# Substitutions in a nanobody against a halobacterial guanylyltransferase

The target was a mannose-1-phosphate guanylyltransferase (GDP) from Halobacteria, possibly just one domain of the enzyme.

Target sequence: MTHVPITELLEELEATDAHHREALETESMTVEVGRYPSASAAPKNPHNEDELYYVLSGRGKLRVGDETHDIEGGDLVYVEPEMEHDFFAIEEEITVLIVFGSAVDPTSYGIRESAEHTSE

Starting nanobody (VHH), the binder: QVQLQESGGGLVQAGGSLRLSCAASGSNIADQDNGWYRQAPGKEREFVAAILVNGSTYYADSVKGRFTISRDNAKNTVYLQMNSLKPEDTAVYYCAVYDVGEDAEIYWGQGTQVTVSS

A model of the two together, with the target as the first chain:
């Protein structure tokens, strides 16, 4: 699946009062959507994947290790593996896109002369 | 099981002060993050203040400079000092304990009514 209507997933979460839903999964990453109402707390359990939060909407705080960050829509937060983290002091319901990734050696795309042209 | 009982609410004129208390049993507040929330009629429950295990405090923008959260570990009690009260502060106030286990939950007290008249 290459196209996921995130707005529809968020509507489903709200309609069912659920907090998380997987949007897609590939060999190297998992993408979820999440919602954290003002009167909620997120788990603090560490994990072994790299994690990105892209904040779609809301306001509150995110604790990552010993640091605390103000969070609002449009923010990107990286959480390195095994780092404790949680959302707290949520003033407006937070909705997020969540990406979990595995550590994989990036393939450098070096400049090379094309030796072949493919046409249909 | 964690049990929380709020007290100290009441009717007060604008500009006045109240101190809310939350007596905890079944847990040690020194080992948990604690908070205060409020719910006005027709609105969702909203965050007011938090005090973390390490002693750090956080406040909603609407109450910064007017409200102070604190705790007395010997009495197993969390407090909310509310100064310069406004009619917009009228709500039922709830004490909260954040459970940080595998299933994150907030444990709530029964609530105490605060009414601020103009």
């Amino acid at each position: 699946m290459t196209h996921v209507p995130i707005t529809e997933l968020l509507e489903e979460l709200e309609a069912t009062d659920a907090h998380h839903r997987e949007a897609l999964e590939t060999e190297s990453m998992t993408v979820e959507v999440g919602r954290y109402p003002s009167a909620s707390a997120a788990p603090k359990n560490p994990h072994n994947e790299d994690e990105l939060y892209y904040v779609l909407s809301g306001r509150g705080k995110l604790r990552v290790g010993d640091e605390t960050h103000d969070i609002e829509g449009g923010d990107l937060v990286y959480v390195e593996p095994e780092m404790e983290h949680d959302f707290f002091a949520i003033e407006e319901e937070i909705t997020v896109l969540i990406v979990f990734g595995s550590a994989v050696d990036p393939t450098s795309y070096g400049i090379r002369e094309s030796a072949e042209h493919t046409s249909e | 099981q964690v049990q929380l009982q709020e007290s100290g609410g009441g009717l007060v004129q604008a500009g006045g002060s109240l101190r809310l208390s939350c007596a905890a049993s079944g847990s040690n507040i020194a080992d948990q993050d604690n908070g205060w929330y409020r719910q006005a009629p027709g609105k969702e429950r909203e965050f007011v203040a938090a005090i973390l295990v390490n002693g750090s405090t956080y406040y909603a923008d609407s109450v910064k400079g007017r409200f102070t959260i604190s705790r007395d570990n010997a009495k197993n009690t969390v407090y909310l000092q509310m100064n310069s009260l406004k009619p917009e502060d009228t709500a039922v106030y709830y004490c909260a304990v954040y459970d940080v286990g595998e299933d994150a939950e907030i444990y709530w007290g029964q609530g105490t009514q605060v009414t601020v008249s103009s």

The target's site combined a loop beginning at Ser38 with strands carrying Arg59, Lys61, Arg63 and Phe88. Numbering runs sequentially along each chain and follows no antibody scheme.

All structures and outcomes were inferred by computational prediction, and none was measured. Each trial was compared with the baseline, the best design up to that point.

## Trial 1: A104Y/I106F

In the binder's CDR3, Ala104 rested against target Pro43, and Ile106 against Ser40 and Ala41. Modelling A104Y/I106F suggested far poorer binding. No reliable pose emerged. Two added rings may have crowded the target loop, though neither was tested alone.

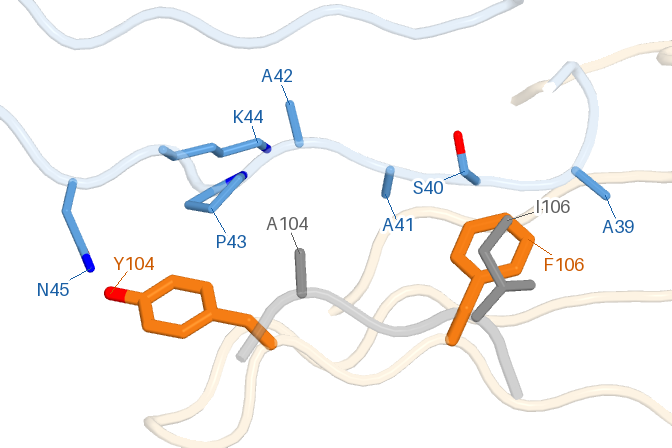
A104Y/I106F overlaid on the baseline pose near Ser40, Ala41 and Pro43, with old side chains gray, new ones orange and target residues blue. The close-ups each come from a single predicted structure, whose polar contacts are dashed; the text counts only contacts that most of the models share.

## Trial 2: G101L/I106T

G101L/I106T changed a CDR3 glycine with no steady partner, along with Ile106, which lay on target Ser40 and Ala41. The predicted outcome was a steep decline. The binder could not be placed confidently. Leucine may have restricted the backbone, or the smaller, polar threonine may have covered the target loop less well.

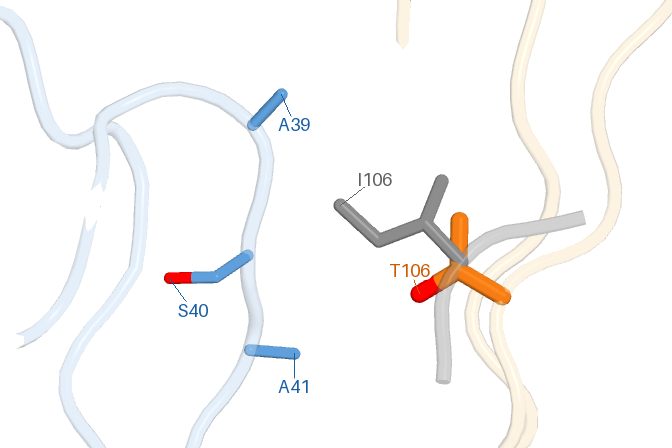
I106T overlaid on the baseline pose beside Ala39, Ser40 and Ala41.

## Trial 3: V100D/E102S/A104I/I106N

Within CDR3, Val100 had no regular contact, Glu102 grazed target Asn45, and Ala104 and Ile106 lay along the same target loop. The binder bearing V100D/E102S/A104I/I106N was predicted to fall far short of the baseline. Its pose was uncertain. Losing nonpolar surface at 100 and 106 was one possible cause.

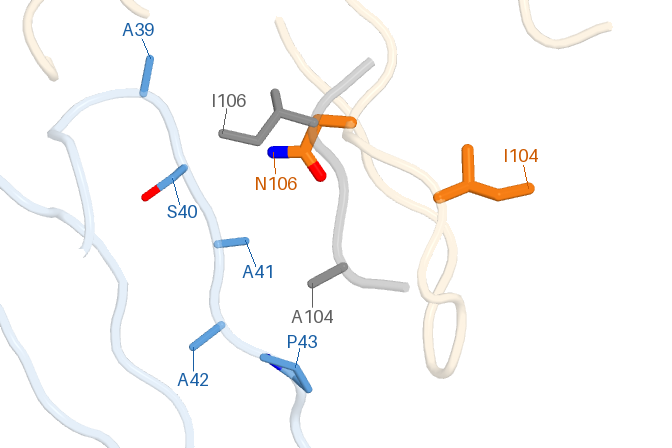
I106N and A104I overlaid on the baseline pose along Ala39 to Pro43.

## Trial 4: D33S/Y58W

Asp33 in CDR1 formed a salt bridge with target Arg63, while Tyr58 in CDR2 lay against Lys61, Thr68 and Phe88. The calculation for D33S/Y58W suggested much weaker binding. No dependable pose was found. Serine lacks the charge for that bridge, and tryptophan may have been too broad for tyrosine's place.

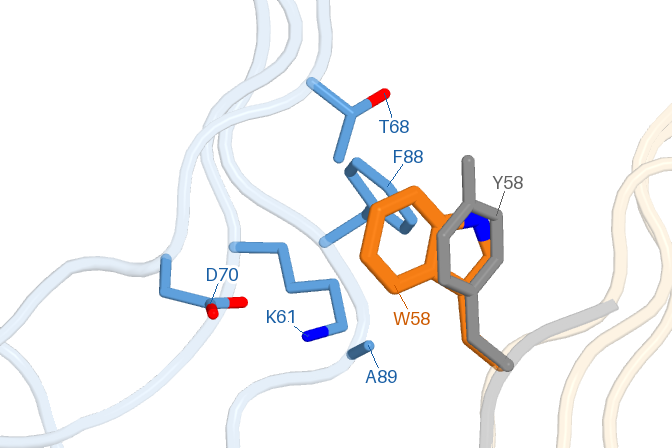
Y58W overlaid on the baseline pose near Lys61, Thr68 and Phe88.

## Trial 5: L52F/G101H/I106F

L52F/G101H/I106F replaced CDR2's Leu52, which leaned on target Phe88, the unpartnered Gly101, and Ile106 beside target Ser40 and Ala41. Predicted binding dropped sharply. The binding geometry was unresolved. I106F had now appeared in two declines, but always with other substitutions that could have been responsible.

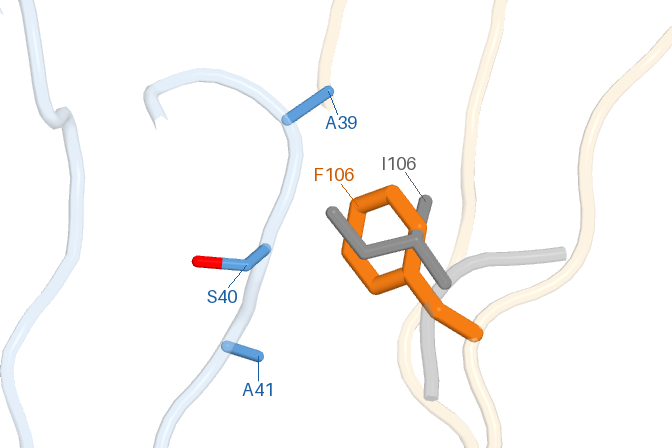
I106F overlaid on the baseline pose next to Ala39, Ser40 and Ala41.

## Trial 6: L52I/G101N/E102N

Leu52 met target Phe88, Gly101 had no steady contact, and Glu102 only brushed target Asn45. The binder bearing L52I/G101N/E102N greatly underperformed the baseline in the prediction. No convincing pose formed. Isoleucine branches nearer the backbone than leucine and might fit Phe88 differently, although the asparagines could equally have disturbed CDR3.

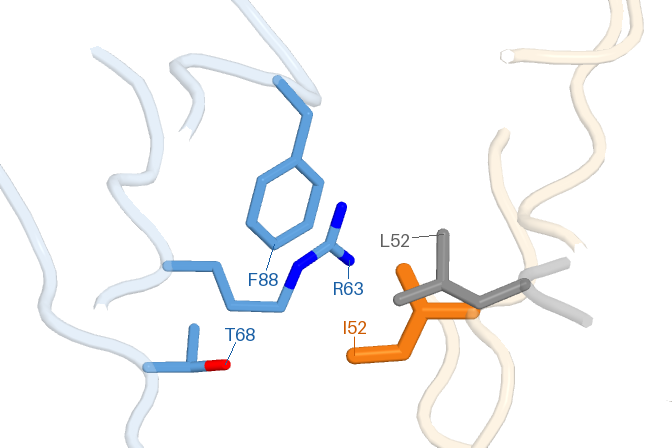
L52I with Arg63, Thr68 and Phe88.

## Trial 7: L52Q/Y59H/I106D

Leu52 and Ile106 offered nonpolar surfaces to target Phe88 and Ser40/Ala41, respectively, while CDR2's Tyr59 skimmed target Glu91. Modelling L52Q/Y59H/I106D pointed to far poorer binding. The placement was unreliable. Burying an amide or a charge without a polar partner is costly, which may have mattered at both packing positions.

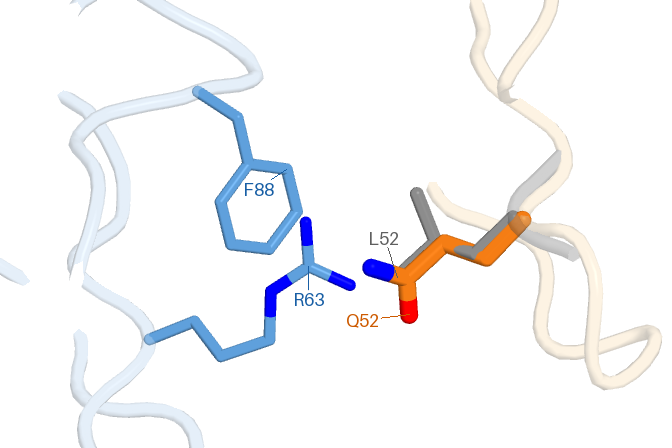
L52Q overlaid on the baseline pose near Arg63 and Phe88.

## Trial 8: Y58E/G101A

Y58E/G101A exchanged the ring lying on target Lys61, Thr68 and Phe88, and added a methyl group at the unpartnered Gly101. The computed outcome was a large decline, with no trustworthy pose. Glutamate could in principle pair with Lys61, but probably could not replace the ring's flat packing surface.

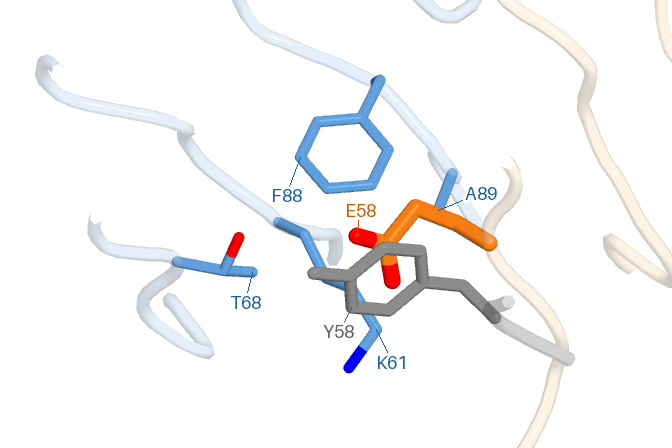
Y58E with Lys61, Thr68 and Phe88.

## Trial 9: D33T/Y58V/V100R

Asp33 paired with target Arg63, Tyr58 covered the patch around target Phe88, and Val100 had no steady partner. The binder bearing D33T/Y58V/V100R was predicted to trail the baseline badly. Its position remained unsettled. Removing a negative charge and a ring together plausibly weakened the grip on the strands.

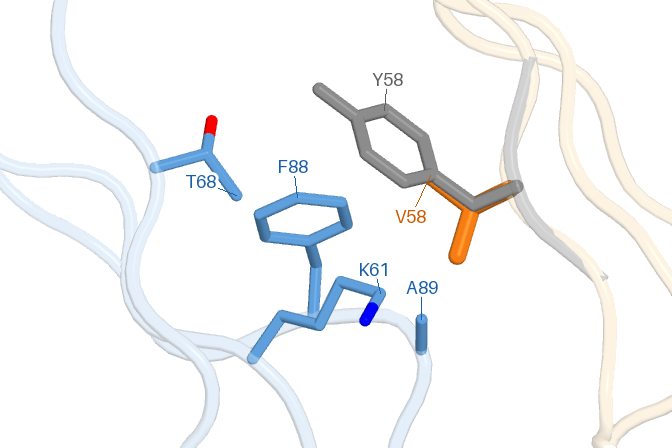
Y58V overlaid on the baseline pose near Lys61, Thr68 and Phe88.

## Trial 10: V100R/G101Y/A104G

Of these CDR3 residues, only Ala104 held a steady contact, with target Pro43. The calculation for V100R/G101Y/A104G suggested much poorer binding. No pose was credible. Glycine removed the methyl group facing Pro43, and the new arginine may have been repelled by target Lys44 and Arg63.

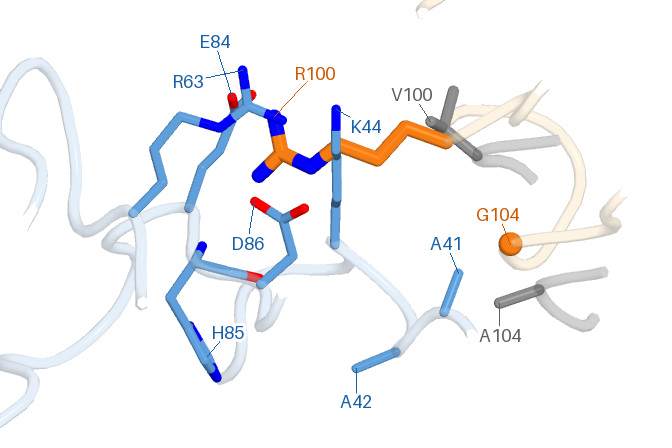
V100R and A104G overlaid on the baseline pose near Ala41, Lys44, Arg63 and Asp86.

## Trial 11: Y59I/G101E

Y59I/G101E altered Tyr59, which just reached target Glu91, and Gly101, which had no regular partner. Predicted binding declined, though less severely than in earlier trials. The pose was again uncertain, and such sparse original contacts did not explain the loss.

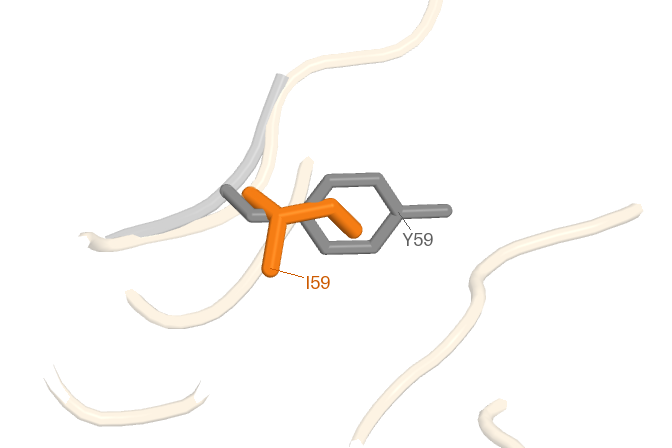
Y59I overlaid on the baseline pose, with no target residue near enough to draw.

## Trial 12: L52I/Y58Q/V100T

Leu52 and Tyr58 shared target Phe88, with Tyr58 also meeting Lys61 and Thr68, while Val100 lacked a steady contact. The binder bearing L52I/Y58Q/V100T fell far below the baseline in the prediction. It had no well-defined pose. Altering both CDR2 partners of Phe88 may have undone the packing there.

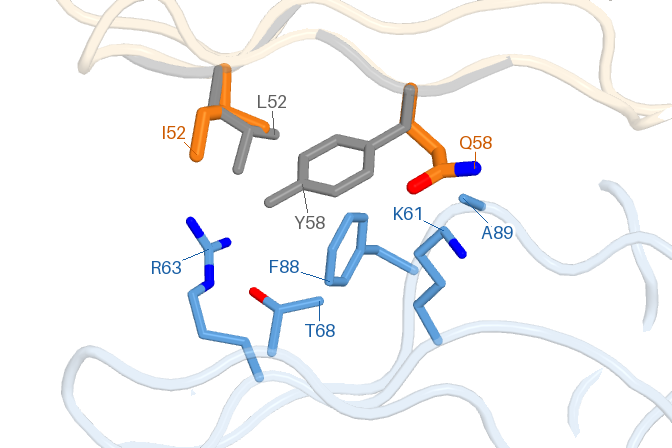
Y58Q and L52I overlaid on the baseline pose near Lys61, Thr68 and Phe88.

## Trial 13: D33L/Y58A

Asp33 bridged to target Arg63, and Tyr58 spanned target Lys61, Thr68 and Phe88. Modelling D33L/Y58A suggested far weaker binding. No pose could be trusted. Losing the charge and the ring offered a likely explanation, but their effects could not be separated.

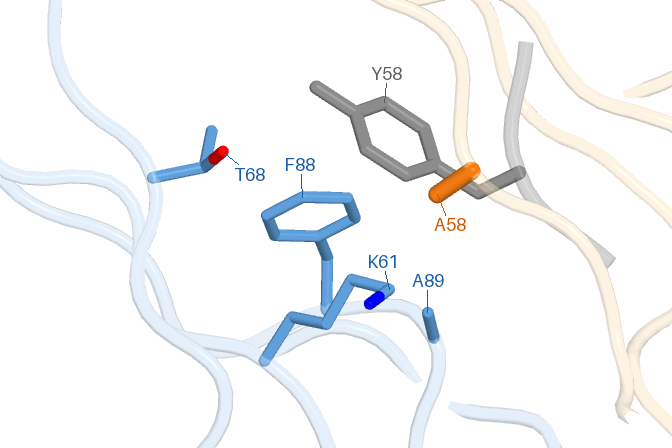
Y58A with Lys61, Thr68 and Phe88.

## Trial 14: Q32Y/D103T

Q32Y/D103T changed one residue in CDR1 and one in CDR3, neither in steady contact with the target. The predicted outcome was an improvement, and this became the baseline.

Tyr32 still had no partner and Thr103 only grazed target Pro43, but binder Val100 now settled against Pro43. The benefit may have been indirect, through a shift in CDR3.

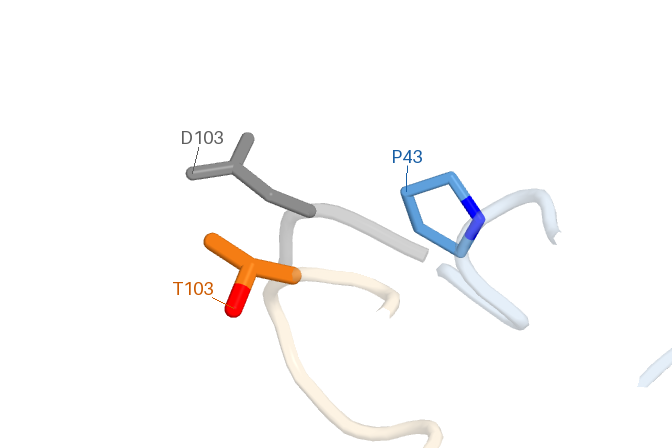
D103T beside Pro43.

## Trial 15: Y98Q/V100I/E102G/I106Y

In the new baseline's CDR3, Tyr98 brushed target Ala41, Val100 lay on Pro43 and Lys44, Glu102 skimmed Pro43 and Asn45, and Ile106 covered Ser40 and Ala41. The binder bearing Y98Q/V100I/E102G/I106Y was predicted to underperform the baseline, which was kept.

Tyr106 extended its packing to target Ala39 and hydrogen-bonded to the Ser40 backbone. However, Gln98 and Gly102 made only glancing contacts, Ile100 held none steadily, and binder Ala104 lost its packing on target Ala41 and Ala42. Those losses probably outweighed the gain.

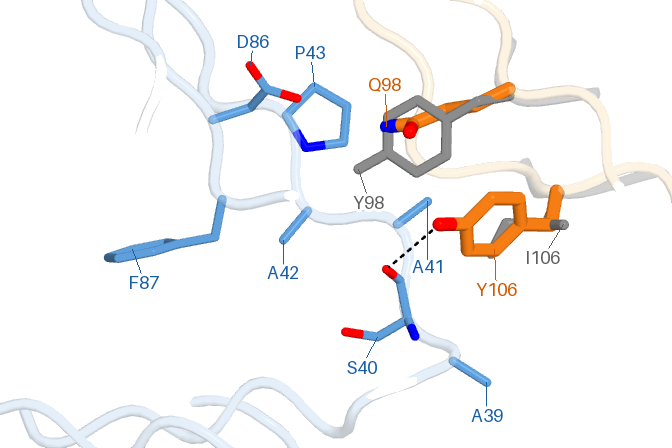
I106Y and Y98Q near Ala39 to Pro43 and Asp86.

## Trial 16: Y98K/V100Y/I106Y

Tyr98 again started at the edge of target Ala41, Val100 on Pro43 and Lys44, and Ile106 on Ser40 and Ala41. The calculation for Y98K/V100Y/I106Y suggested better binding, and all three were carried forward.

Lys98 rested on target Ala41, formed a salt bridge with Asp86 and hydrogen-bonded to the Phe87 backbone. Tyr100 hydrogen-bonded to target Arg63, and Tyr106 covered Ala39 through Ala41.

There were costs: binder Ala104 lost target Ala42, and like charges approached between binder Lys98 and target Arg63, binder Asp33 and target Asp86, and binder Glu44 and target Glu93. Because I106Y also appeared in the preceding decline, the new polar contacts were the likelier source of the gain.

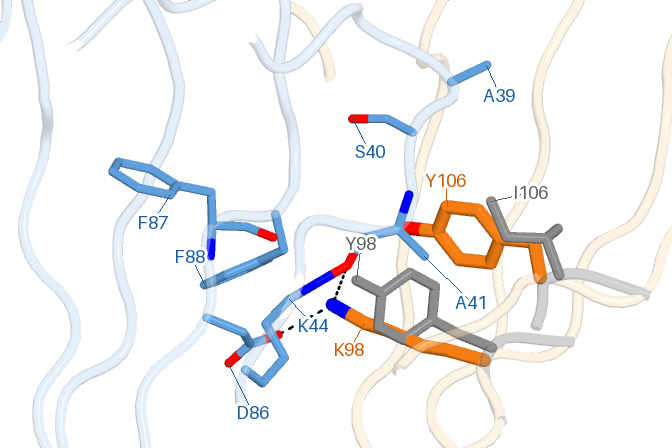
Y98K and I106Y near Ala39 to Ala41, Asp86 and Phe87.

## Trial 17: V53P/Y58F/Y59E/G101Y

V53P/Y58F/Y59E/G101Y changed three CDR2 residues and one in CDR3. Val53 and Gly101 had no steady partners, Tyr58 lay on target Lys61, Thr68 and Phe88, and Tyr59 grazed Glu91. Predicted binding improved, making this the baseline.

Phe58 kept the same partners, suggesting the hydroxyl was dispensable. Pro53 stayed unengaged and Glu59 peripheral. Tyr101 hydrogen-bonded to target Asp66 and leaned on Glu84, while binder Tyr100 gained packing on Arg63 and hydrogen bonds involving the backbone at Lys44 and Gly65. This wider CDR3 footprint plausibly helped, although G101Y had accompanied a large decline with different neighbours in trial 10.

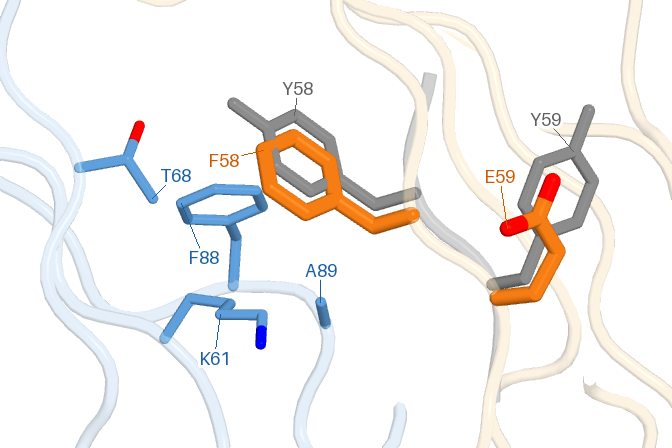
Y58F and Y59E near Lys61, Thr68 and Phe88.

## What the target wants from a binder

The best design combined Q32Y/V53P/Y58F/Y59E/Y98K/V100Y/G101Y/D103T/I106Y. It was predicted to bind far better than the start, with moderate confidence in its interface.

Final sequence: QVQLQESGGGLVQAGGSLRLSCAASGSNIADYDNGWYRQAPGKEREFVAAILPNGSTFEADSVKGRFTISRDNAKNTVYLQMNSLKPEDTAVYYCAVKDYYETAEYYWGQGTQVTVSS

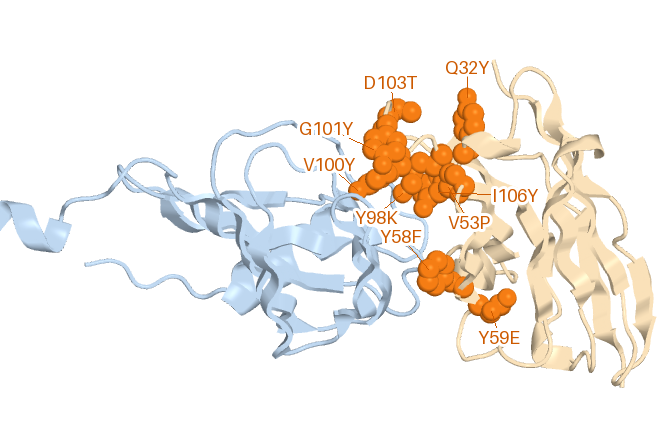
The final complex, with the target pale blue, the binder pale orange and substituted side chains as orange spheres.

On the strands, the predictions favored an acid at binder position 33 for target Arg63, leucine at 52 against Phe88, and tyrosine or phenylalanine at 58 across Lys61, Thr68 and Phe88. In CDR3, they favored Lys98 for target Asp86, Tyr100 among Arg63, Gly65 and Glu84 to Asp86, and Tyr101 for Asp66. Along the target loop, a small Ala104 and an isoleucine or tyrosine at 106 supplied packing.

The binder's framework contacts were never varied. Tyr37, Arg45 and Trp108 surrounded target Ala39, Phe47 met Ser38 and Ala89, Ala60 lay on Glu91, and Asp61 paired with Arg59.

The predictions argued against removing the charge at 33, replacing Leu52, losing or enlarging the ring at 58, placing arginine at 100, or putting small polar residues at 106. Since every trial combined substitutions, these preferences remain inferences about individual positions.